# Mutating a minibinder against a Flavobacteriaceae DUF2007 domain-containing protein

The target was a DUF2007 domain-containing protein from Flavobacteriaceae.

Target sequence: METSYTKVFTNSTIIVKRLQNILNERNIHSRVKSDKLPGYEITNFIDELFVLNEDLNKVQPIIEQYEKEINL

Starting minibinder sequence: SSFYTIKLTQSKKGIIMSFKMRVSEKEAIELIENAIDLVNKFGGKKKLIKAEEPFKNKKSSRIILTAKNKKYLGKTLTITIDIIKLKNQ

Predicted complex (target, then binder):
């Protein structure tokens, strides 16, 4: 069983959190990696969203629609 | 009348990111809650602002959230949220 993840979206923490909620509503598991400064526990407020490789095709159109919605 | 325009501006010393979105009231509240959480994590203090407050009988609202981090010298995080209720025509 494949457990590999692929990065599919990078944005501010707030924008990534909303996308993760959208994916959760559709039962798509995702993981978030926060960019941190070396030697500090402080986030850089840019987050990276990862999904399972098996979900890539399902996620692509959701992200495309989301990007349209956040750039009005 | 069920939609809002949210303009979210995030600034951190020399870096500014801005987003403009059309969202429902529920989505706007979630965005505001996430912004409050982010600022609280950055500053290590708890801000007591209810996310529903900007929507009470107002056509527009502005929320300014700011925090200074003690460990990350000279860094201030500011998030400005402008909320405008949309009208159908």
């Amino acid at each position: 069983m494949e457990t590999s993840y692929t990065k599919v979206f990078t944005n501010s923490t707030i924008i990534v959190k909303r996308l993760q909620n959208i994916l959760n509503e559709r039962n798509i598991h995702s993981r978030v990696k926060s960019d941190k400064l070396p030697g500090y526990e402080i986030t850089n407020f840019i987050d990276e969203l990862f999904v399972l490789n098996e979900d890539l095709n399902k996620v692509q159109p959701i992200i495309e629609q989301y990007e349209k919605e956040i750039n009005l | 009348s069920s939609f809002y325009t949210i303009k979210l501006t995030q600034s951190k010393k020399g870096i500014i990111m801005s987003f403009k979105m059309r969202v429902s009231e529920k989505e706007a509240i979630e965005l505001i809650e996430n912004a409050i959480d982010l600022v609280n994590k950055f500053g290590g203090k708890k801000k007591l602002i209810k996310a529903e407050e900007p929507f009470k009988n107002k056509k527009s609202s502005r929320i300014i959230l700011t925090a200074k981090n003690k460990k990350y010298l000279g860094k201030t995080l500011t998030i400005t949220i402008d909320i405008i209720k949309l009208k159908n025509q």

All the structures and outcomes here were computed, and none was measured in an experiment.

## L31A

We began with L31A, which shortened a leucine in the binder's helix. The starting design, our baseline, had no reliable position on the target, so L31 had no assignable contacts.

The variant was predicted to engage the target less strongly than the baseline did. Its placement was also uncertain, leaving no contacts to explain why.

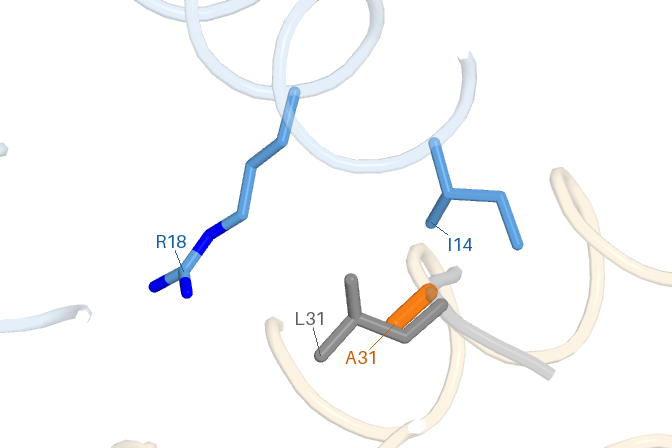
L31A near target I14 and R18, with the old side chain gray, the new one orange and target residues blue. These views use one predicted model apiece and draw its polar contacts as dashes; only those that persist from model to model count as bonds in the text.

## Q10W and A35I

Next, binder Q10 in the first strand and A35 in the helix, neither with known partners, became larger and more hydrophobic.

Swapping in this pair left a weaker predicted binder. The added bulk produced no credible complex, and we kept the baseline.

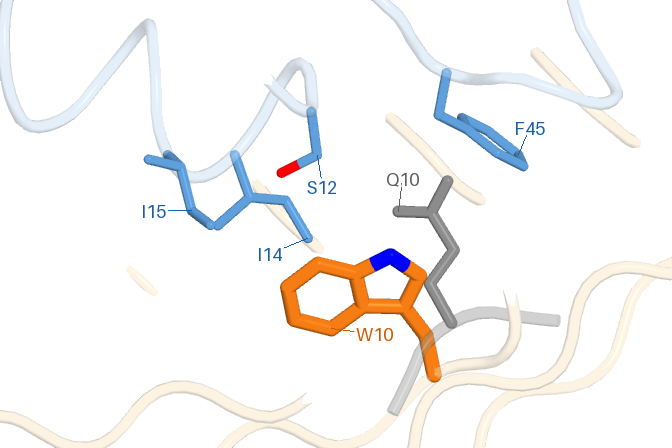
Q10W with target S12, I14, I15 and F45.

## N69I and K71I

Two polar loop residues of the binder, again without established contacts, became isoleucines.

This variant was expected to bind less tightly than the baseline. The model still could not place it with confidence, so the cause remained open.

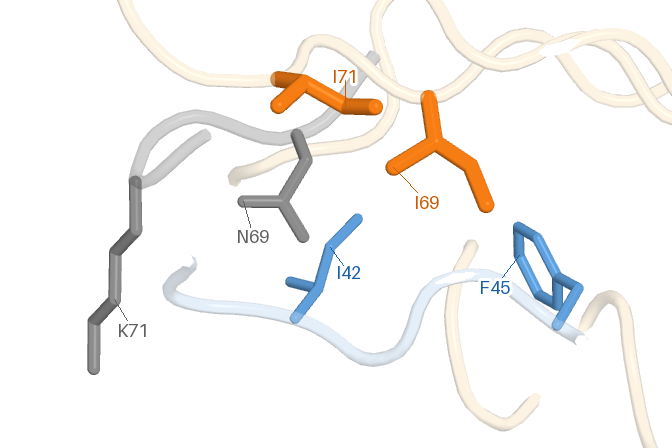
N69I and K71I near target I42 and F45, with the old binder superposed on the new pose.

## Q10Y, F19L, K20R and Y72M

These mutations spanned the binder's first strand (Q10), second strand (F19 and K20) and a loop (Y72). None of the original residues had a defined partner.

Predicted binding deteriorated. With no settled interface, we could not single out any of the four.

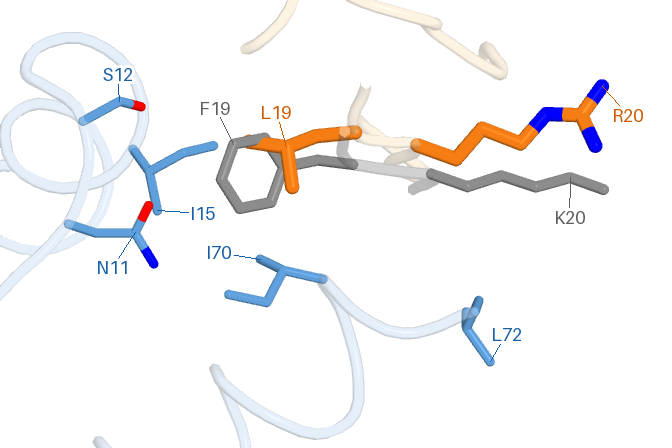
F19L and K20R with target N11, S12, I15, I70 and L72.

## L8I, K12M, N34K and L77Q

Here the binder changed at L8 and K12 in the first strand, N34 in the helix and L77 in the fourth strand. Their contacts were likewise unknown.

With these in place, modelled engagement was worse than the baseline's. The docking stayed ambiguous and offered no explanation.

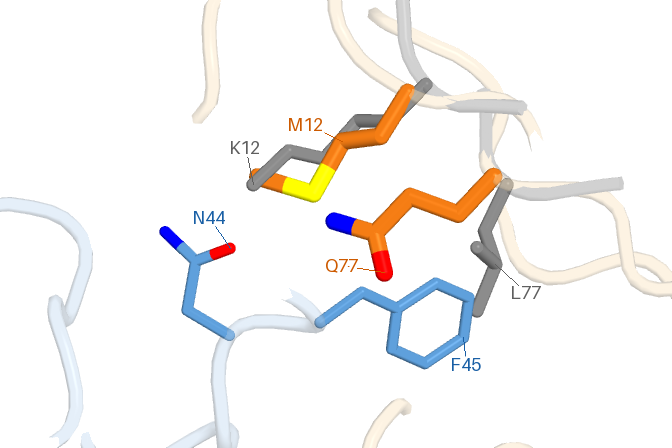
K12M and L77Q near target N44 and F45, with the old binder superposed on the new pose.

## F19L and K20E

In the binder's second strand, F19L removed an aromatic ring and K20E reversed a charge. Neither original residue had assignable contacts.

The variant engaged the target less strongly than the baseline in the prediction, and no dependable arrangement emerged to show why.

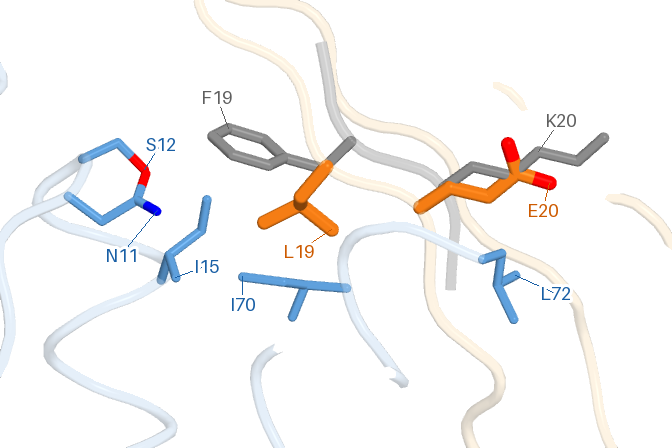
F19L and K20E with target N11, S12, I15, I70 and L72.

## F42M and I79M

Flexible methionines replaced binder F42 in the helix and I79 in the fourth strand, both without known target partners.

The swap gave a weaker binder by computation. Its position on the target remained unresolved, as did the reason.

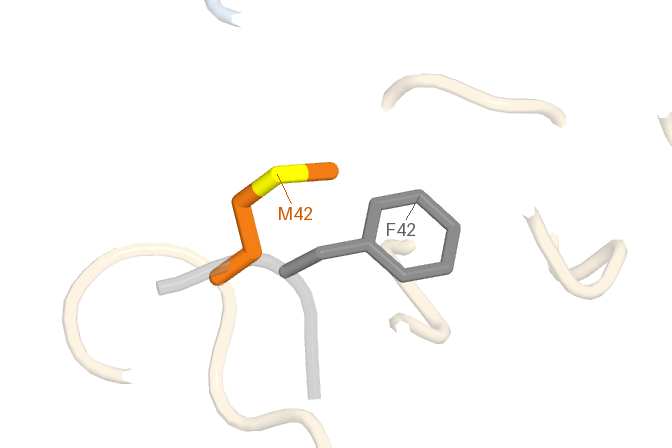
F42M, with the old binder superposed on the new pose and no target residue close enough to draw.

## F19L and K20T

Back in the binder's second strand, where contacts were still undefined, F19L was paired with threonine at position 20.

This variant was predicted to bind less tightly than the baseline, again without a trustworthy complex. F19L had now lost in three combinations, though it had not been tried alone.

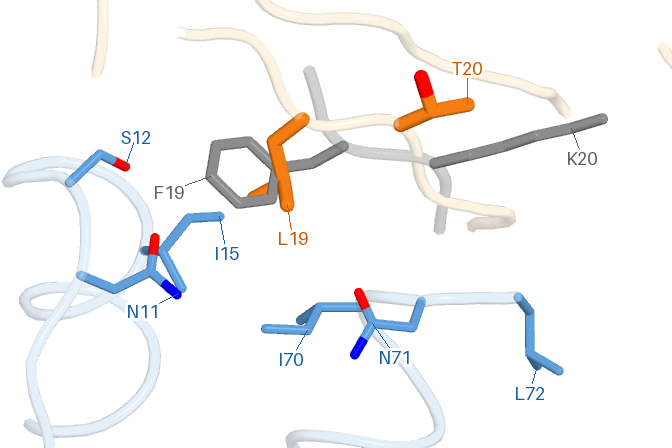
F19L and K20T with target N11, S12, I15, I70, N71 and L72.

## F19Y

This mutation added a hydroxyl to the ring of binder F19, in the same strand and still without defined partners.

Predicted binding improved greatly, and a well-defined complex appeared. Binder Y19 hydrogen-bonded to target N11 and lay against target N11, I15 and I70. Tyrosine probably suited this mixed surface because its ring could cover the isoleucines while its hydroxyl met a polar partner. This variant became the baseline.

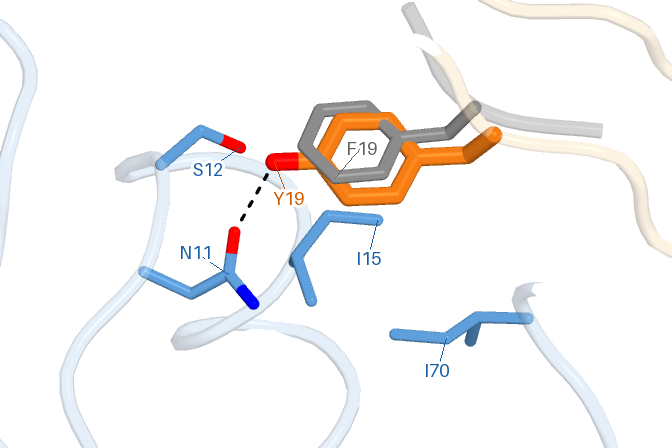
F19Y with target N11, S12, I15 and I70.

## K12G, E27D, K50N and K75E

Binder K12, in the first strand, rested on target F45, and E27, in the helix, formed a salt bridge with target R18. The binder's loop residues K50 and K75 made no consistent contact.

With all four mutations in place, the target was predicted to be engaged better than by the baseline. Binder D27 kept the salt bridge and also nestled against target R18. G12 only grazed target F45, but binder K13 now lay against that ring, and binder Q10 gained hydrogen bonds to target S12 and the F45 backbone. N50 and E75 stayed off the interface.

Removing the side chain at position 12 may have let its neighbours settle closer, although no mutation was isolated. We carried all four forward.

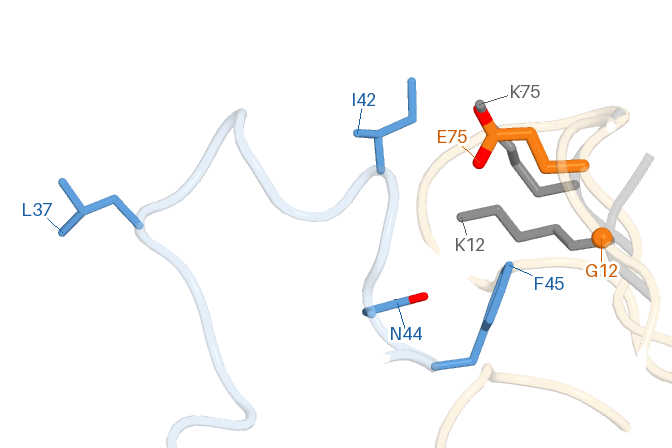
K12G and K75E with target L37, I42, N44 and F45.

## L8I, M17K, K20N and R22I

Binder L8, in the first strand, touched target I14. In the binder's second strand, M17 contacted target S12 and I46, while K20 and R22 both leaned on target L72. K20 also made backbone hydrogen bonds to target I70, N71 and L72.

This variant was predicted to engage the target far less strongly than the baseline did, and the defined complex was lost. A charge at position 17, beside hydrophobic target I46, was one plausible cause among several.

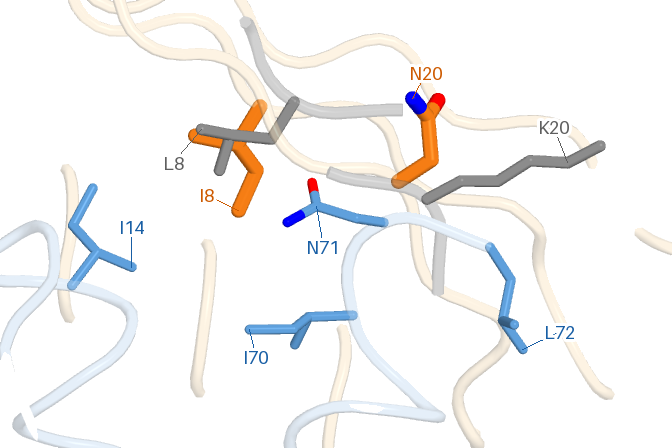
K20N and L8I with target I14, I70, N71 and L72.

## S18R and K20F

In the binder's second strand, S18 just brushed target N71, while K20 held its backbone bonds to the target's tail and touched L72.

Swapping in arginine and phenylalanine left a much weaker predicted binder. Binder R18 found no steady partner, yet F20 still touched target L72 and kept backbone bonds to I70 and L72, which do not require a particular side chain. Binder M21 gained contact with target I15, while binder Q10 lost its bond to the target F45 backbone. These modest shifts did not fully explain so large a drop.

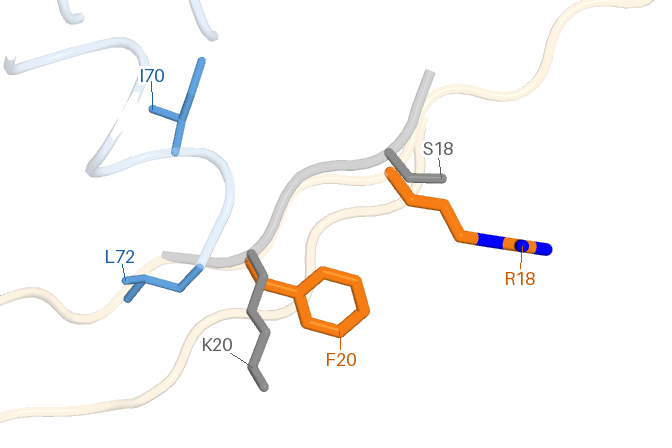
K20F and S18R with target I70 and L72.

## M17P, S18R, D27S and L77F

Binder M17 contacted target S12 and I46, with S18 beside it skimming target N71. Binder D27, in the helix, paired with target R18, and L77, in the fourth strand, met target F45.

The variant was expected to bind far less tightly than the baseline, and could no longer be placed reliably. Proline lacks a backbone NH and may have distorted the strand, while serine could not keep the salt bridge. Any of the four might have contributed.

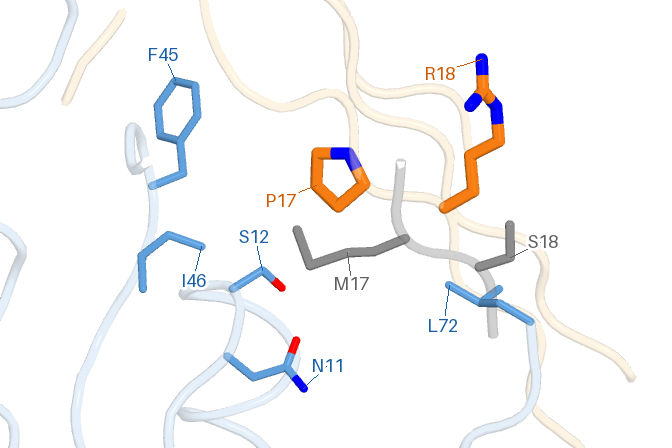
M17P and S18R with target N11, S12, F45, I46 and L72.

## K20I, M21I, R22W and A35W

Three consecutive strand residues of the binder lined the target's tail: K20 through its backbone bonds, M21 against I70 and R22 against L72. Binder A35, in the helix, lightly touched target I14.

Computed binding deteriorated sharply, and the docking became uncertain. Branched or bulky side chains may have fitted the tail poorly, or W35 may have crowded the binder's helix.

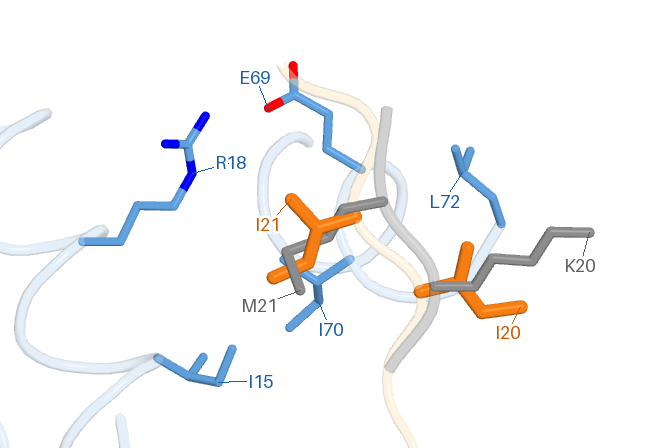
K20I and M21I near target I15, R18, E69, I70 and L72, with the variant superposed on the earlier pose.

## Y19Q

Binder Y19, in the second strand, hydrogen-bonded to target N11 and now covered target N11, S12, I15 and I70. Glutamine offered a polar group without a ring.

With Y19Q in place, modelled engagement was far worse than the baseline's. Q19 kept the hydrogen bond but packed only against target I15. Binder K20 lost its backbone bonds to target I70 and L72, and binder Q10 lost its bond to target S12. New contacts from binder K13 to target Y40 and binder M21 to target I15 did not compensate.

Phenylalanine had offered only the ring and glutamine only the hydrogen bond, so this position appeared to need both.

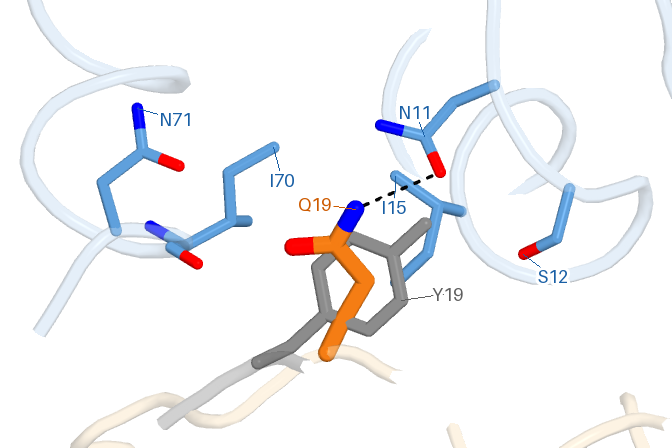
Y19Q with target N11, S12, I15, I70 and N71.

## M17S, K20L, R22G and Y72N

Again, binder M17 met target S12 and I46, and binder K20 and R22 lay along the target's tail. The binder's loop residue Y72 made glancing contact with target E41.

The variant engaged the target far less strongly than the baseline in the prediction, with no convincing placement. Serine and glycine probably gave up useful packing, though the four effects could not be separated.

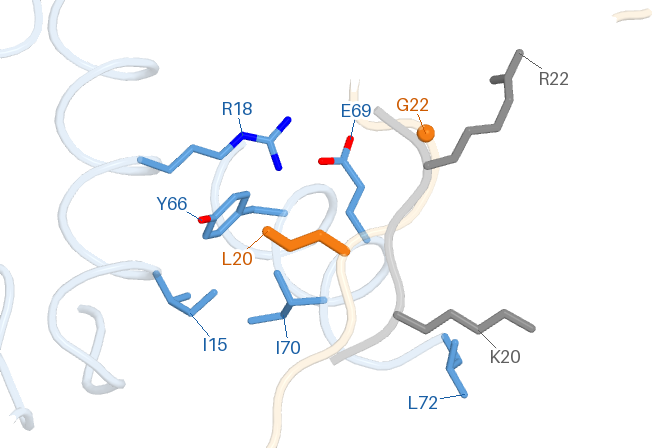
K20L and R22G with target I15, R18, Y66, E69, I70 and L72.

## E30Q and N34D

These mutations moved a negative charge one turn along the binder's helix. E30 had no lasting target contact, whereas N34 rested against target K17.

The swap left a stronger predicted binder. Binder D34 formed a salt bridge with target K17 and packed against both K17 and I14, while binder Q30 only grazed K17. The charge seemed better placed at position 34, where it could reach the lysine. Both mutations joined the baseline.

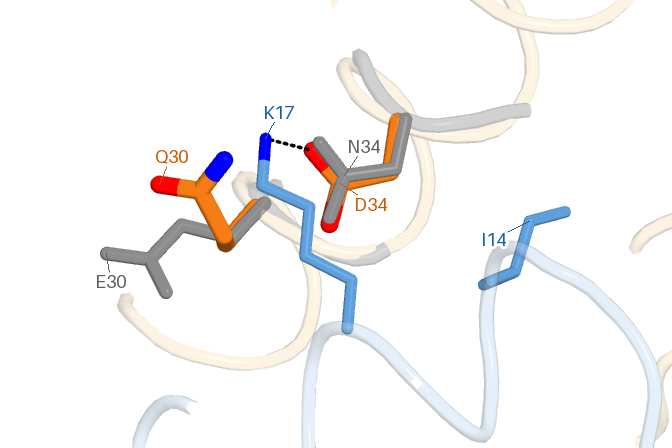
N34D and E30Q with target I14 and K17.

## G12A, R22K, L31K and D34E

In the binder's strands, G12 brushed target F45 and R22 touched target L72. In its helix, L31 skimmed target I14 and R18, and D34 paired with target K17.

This variant was predicted to bind far less tightly than the baseline, and its position became unreliable. Three changes were chemically mild, whereas L31K put a positive charge near target R18. Repulsion was therefore plausible, but unproven.

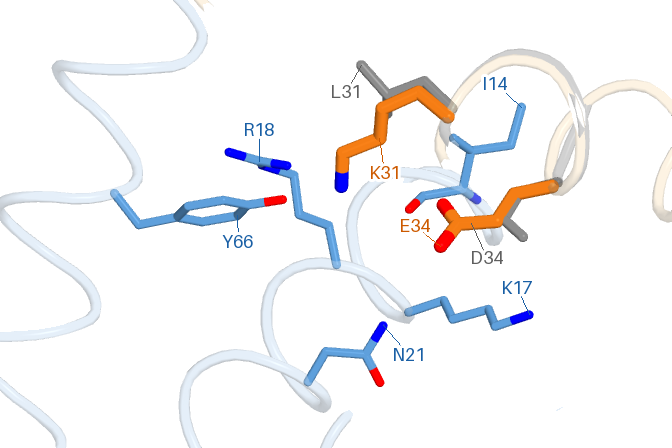
D34E and L31K near target I14, K17, R18, N21 and Y66, with the variant superposed on the earlier pose.

## D34N and N69D

Binder D34, the helix residue bridging to target K17, reverted to asparagine. Binder N69, in a loop without steady target contact, became aspartate.

Predicted binding deteriorated markedly. Binder N34 still touched target I14 and K17, but the salt bridge was gone, and D69 found no partner. Packing also disappeared between binder M17 and target F45, and between binder D27 and target R18. Together with the earlier gain, this pointed to the charge at position 34, although N69D may have contributed.

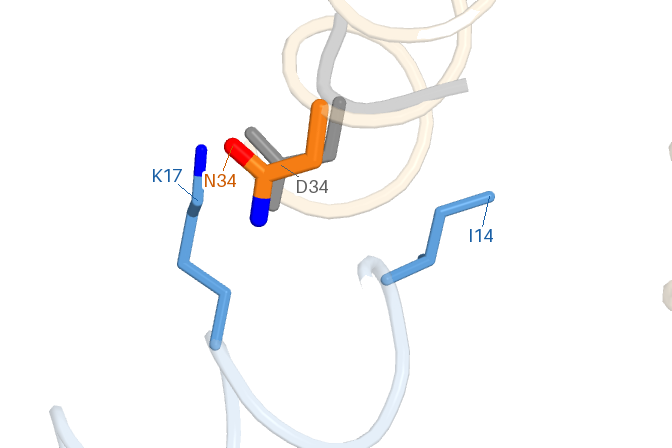
D34N with target I14 and K17.

## The resulting design and the target's preferences

The best design carried K12G, F19Y, E27D, E30Q, N34D, K50N and K75E. It had a confidently modelled interface and was predicted to bind far better than the start.

Final sequence: SSFYTIKLTQSGKGIIMSYKMRVSEKDAIQLIEDAIDLVNKFGGKKKLINAEEPFKNKKSSRIILTAKNKKYLGETLTITIDIIKLKNQ

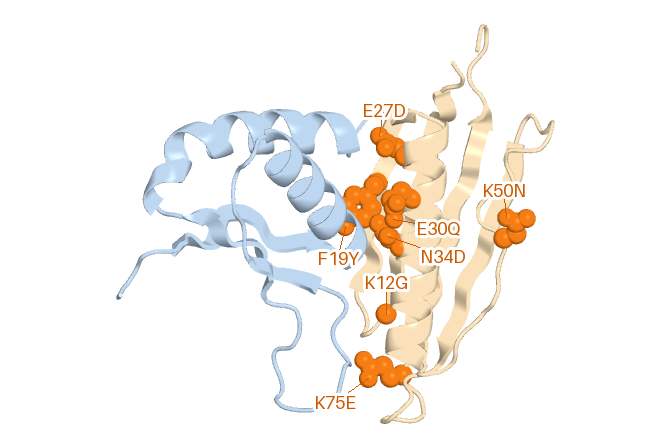
The final complex, with the target pale blue, the binder pale orange and the mutated side chains as orange spheres.

Above all, the predictions favored tyrosine at binder position 19, with a ring for target I15 and I70 and a hydrogen bond for target N11. Beside it, binder K20 paired backbones with the target's tail, and the long side chains at binder positions 20 to 22 covered target I70 and L72.

They also favored aspartates at binder positions 27 and 34, facing target R18 and K17, although neither was tested alone. Hydrophobic binder residues covered the nonpolar patches: L8 and L38 met target I14, and M17, L38, F42 and L77 surrounded target F45. Next to the small G12, binder Q10 hydrogen-bonded to target S12 and the F45 backbone, while binder K13 and Y72 bonded to target N44 and E41.

The clearest thing to avoid in these predictions was losing either the ring or the hydroxyl at binder position 19. Combinations that neutralized either aspartate, put a positive charge at binder position 31, or replaced binder M17, K20 or R22 also fared poorly, though individual blame remained uncertain.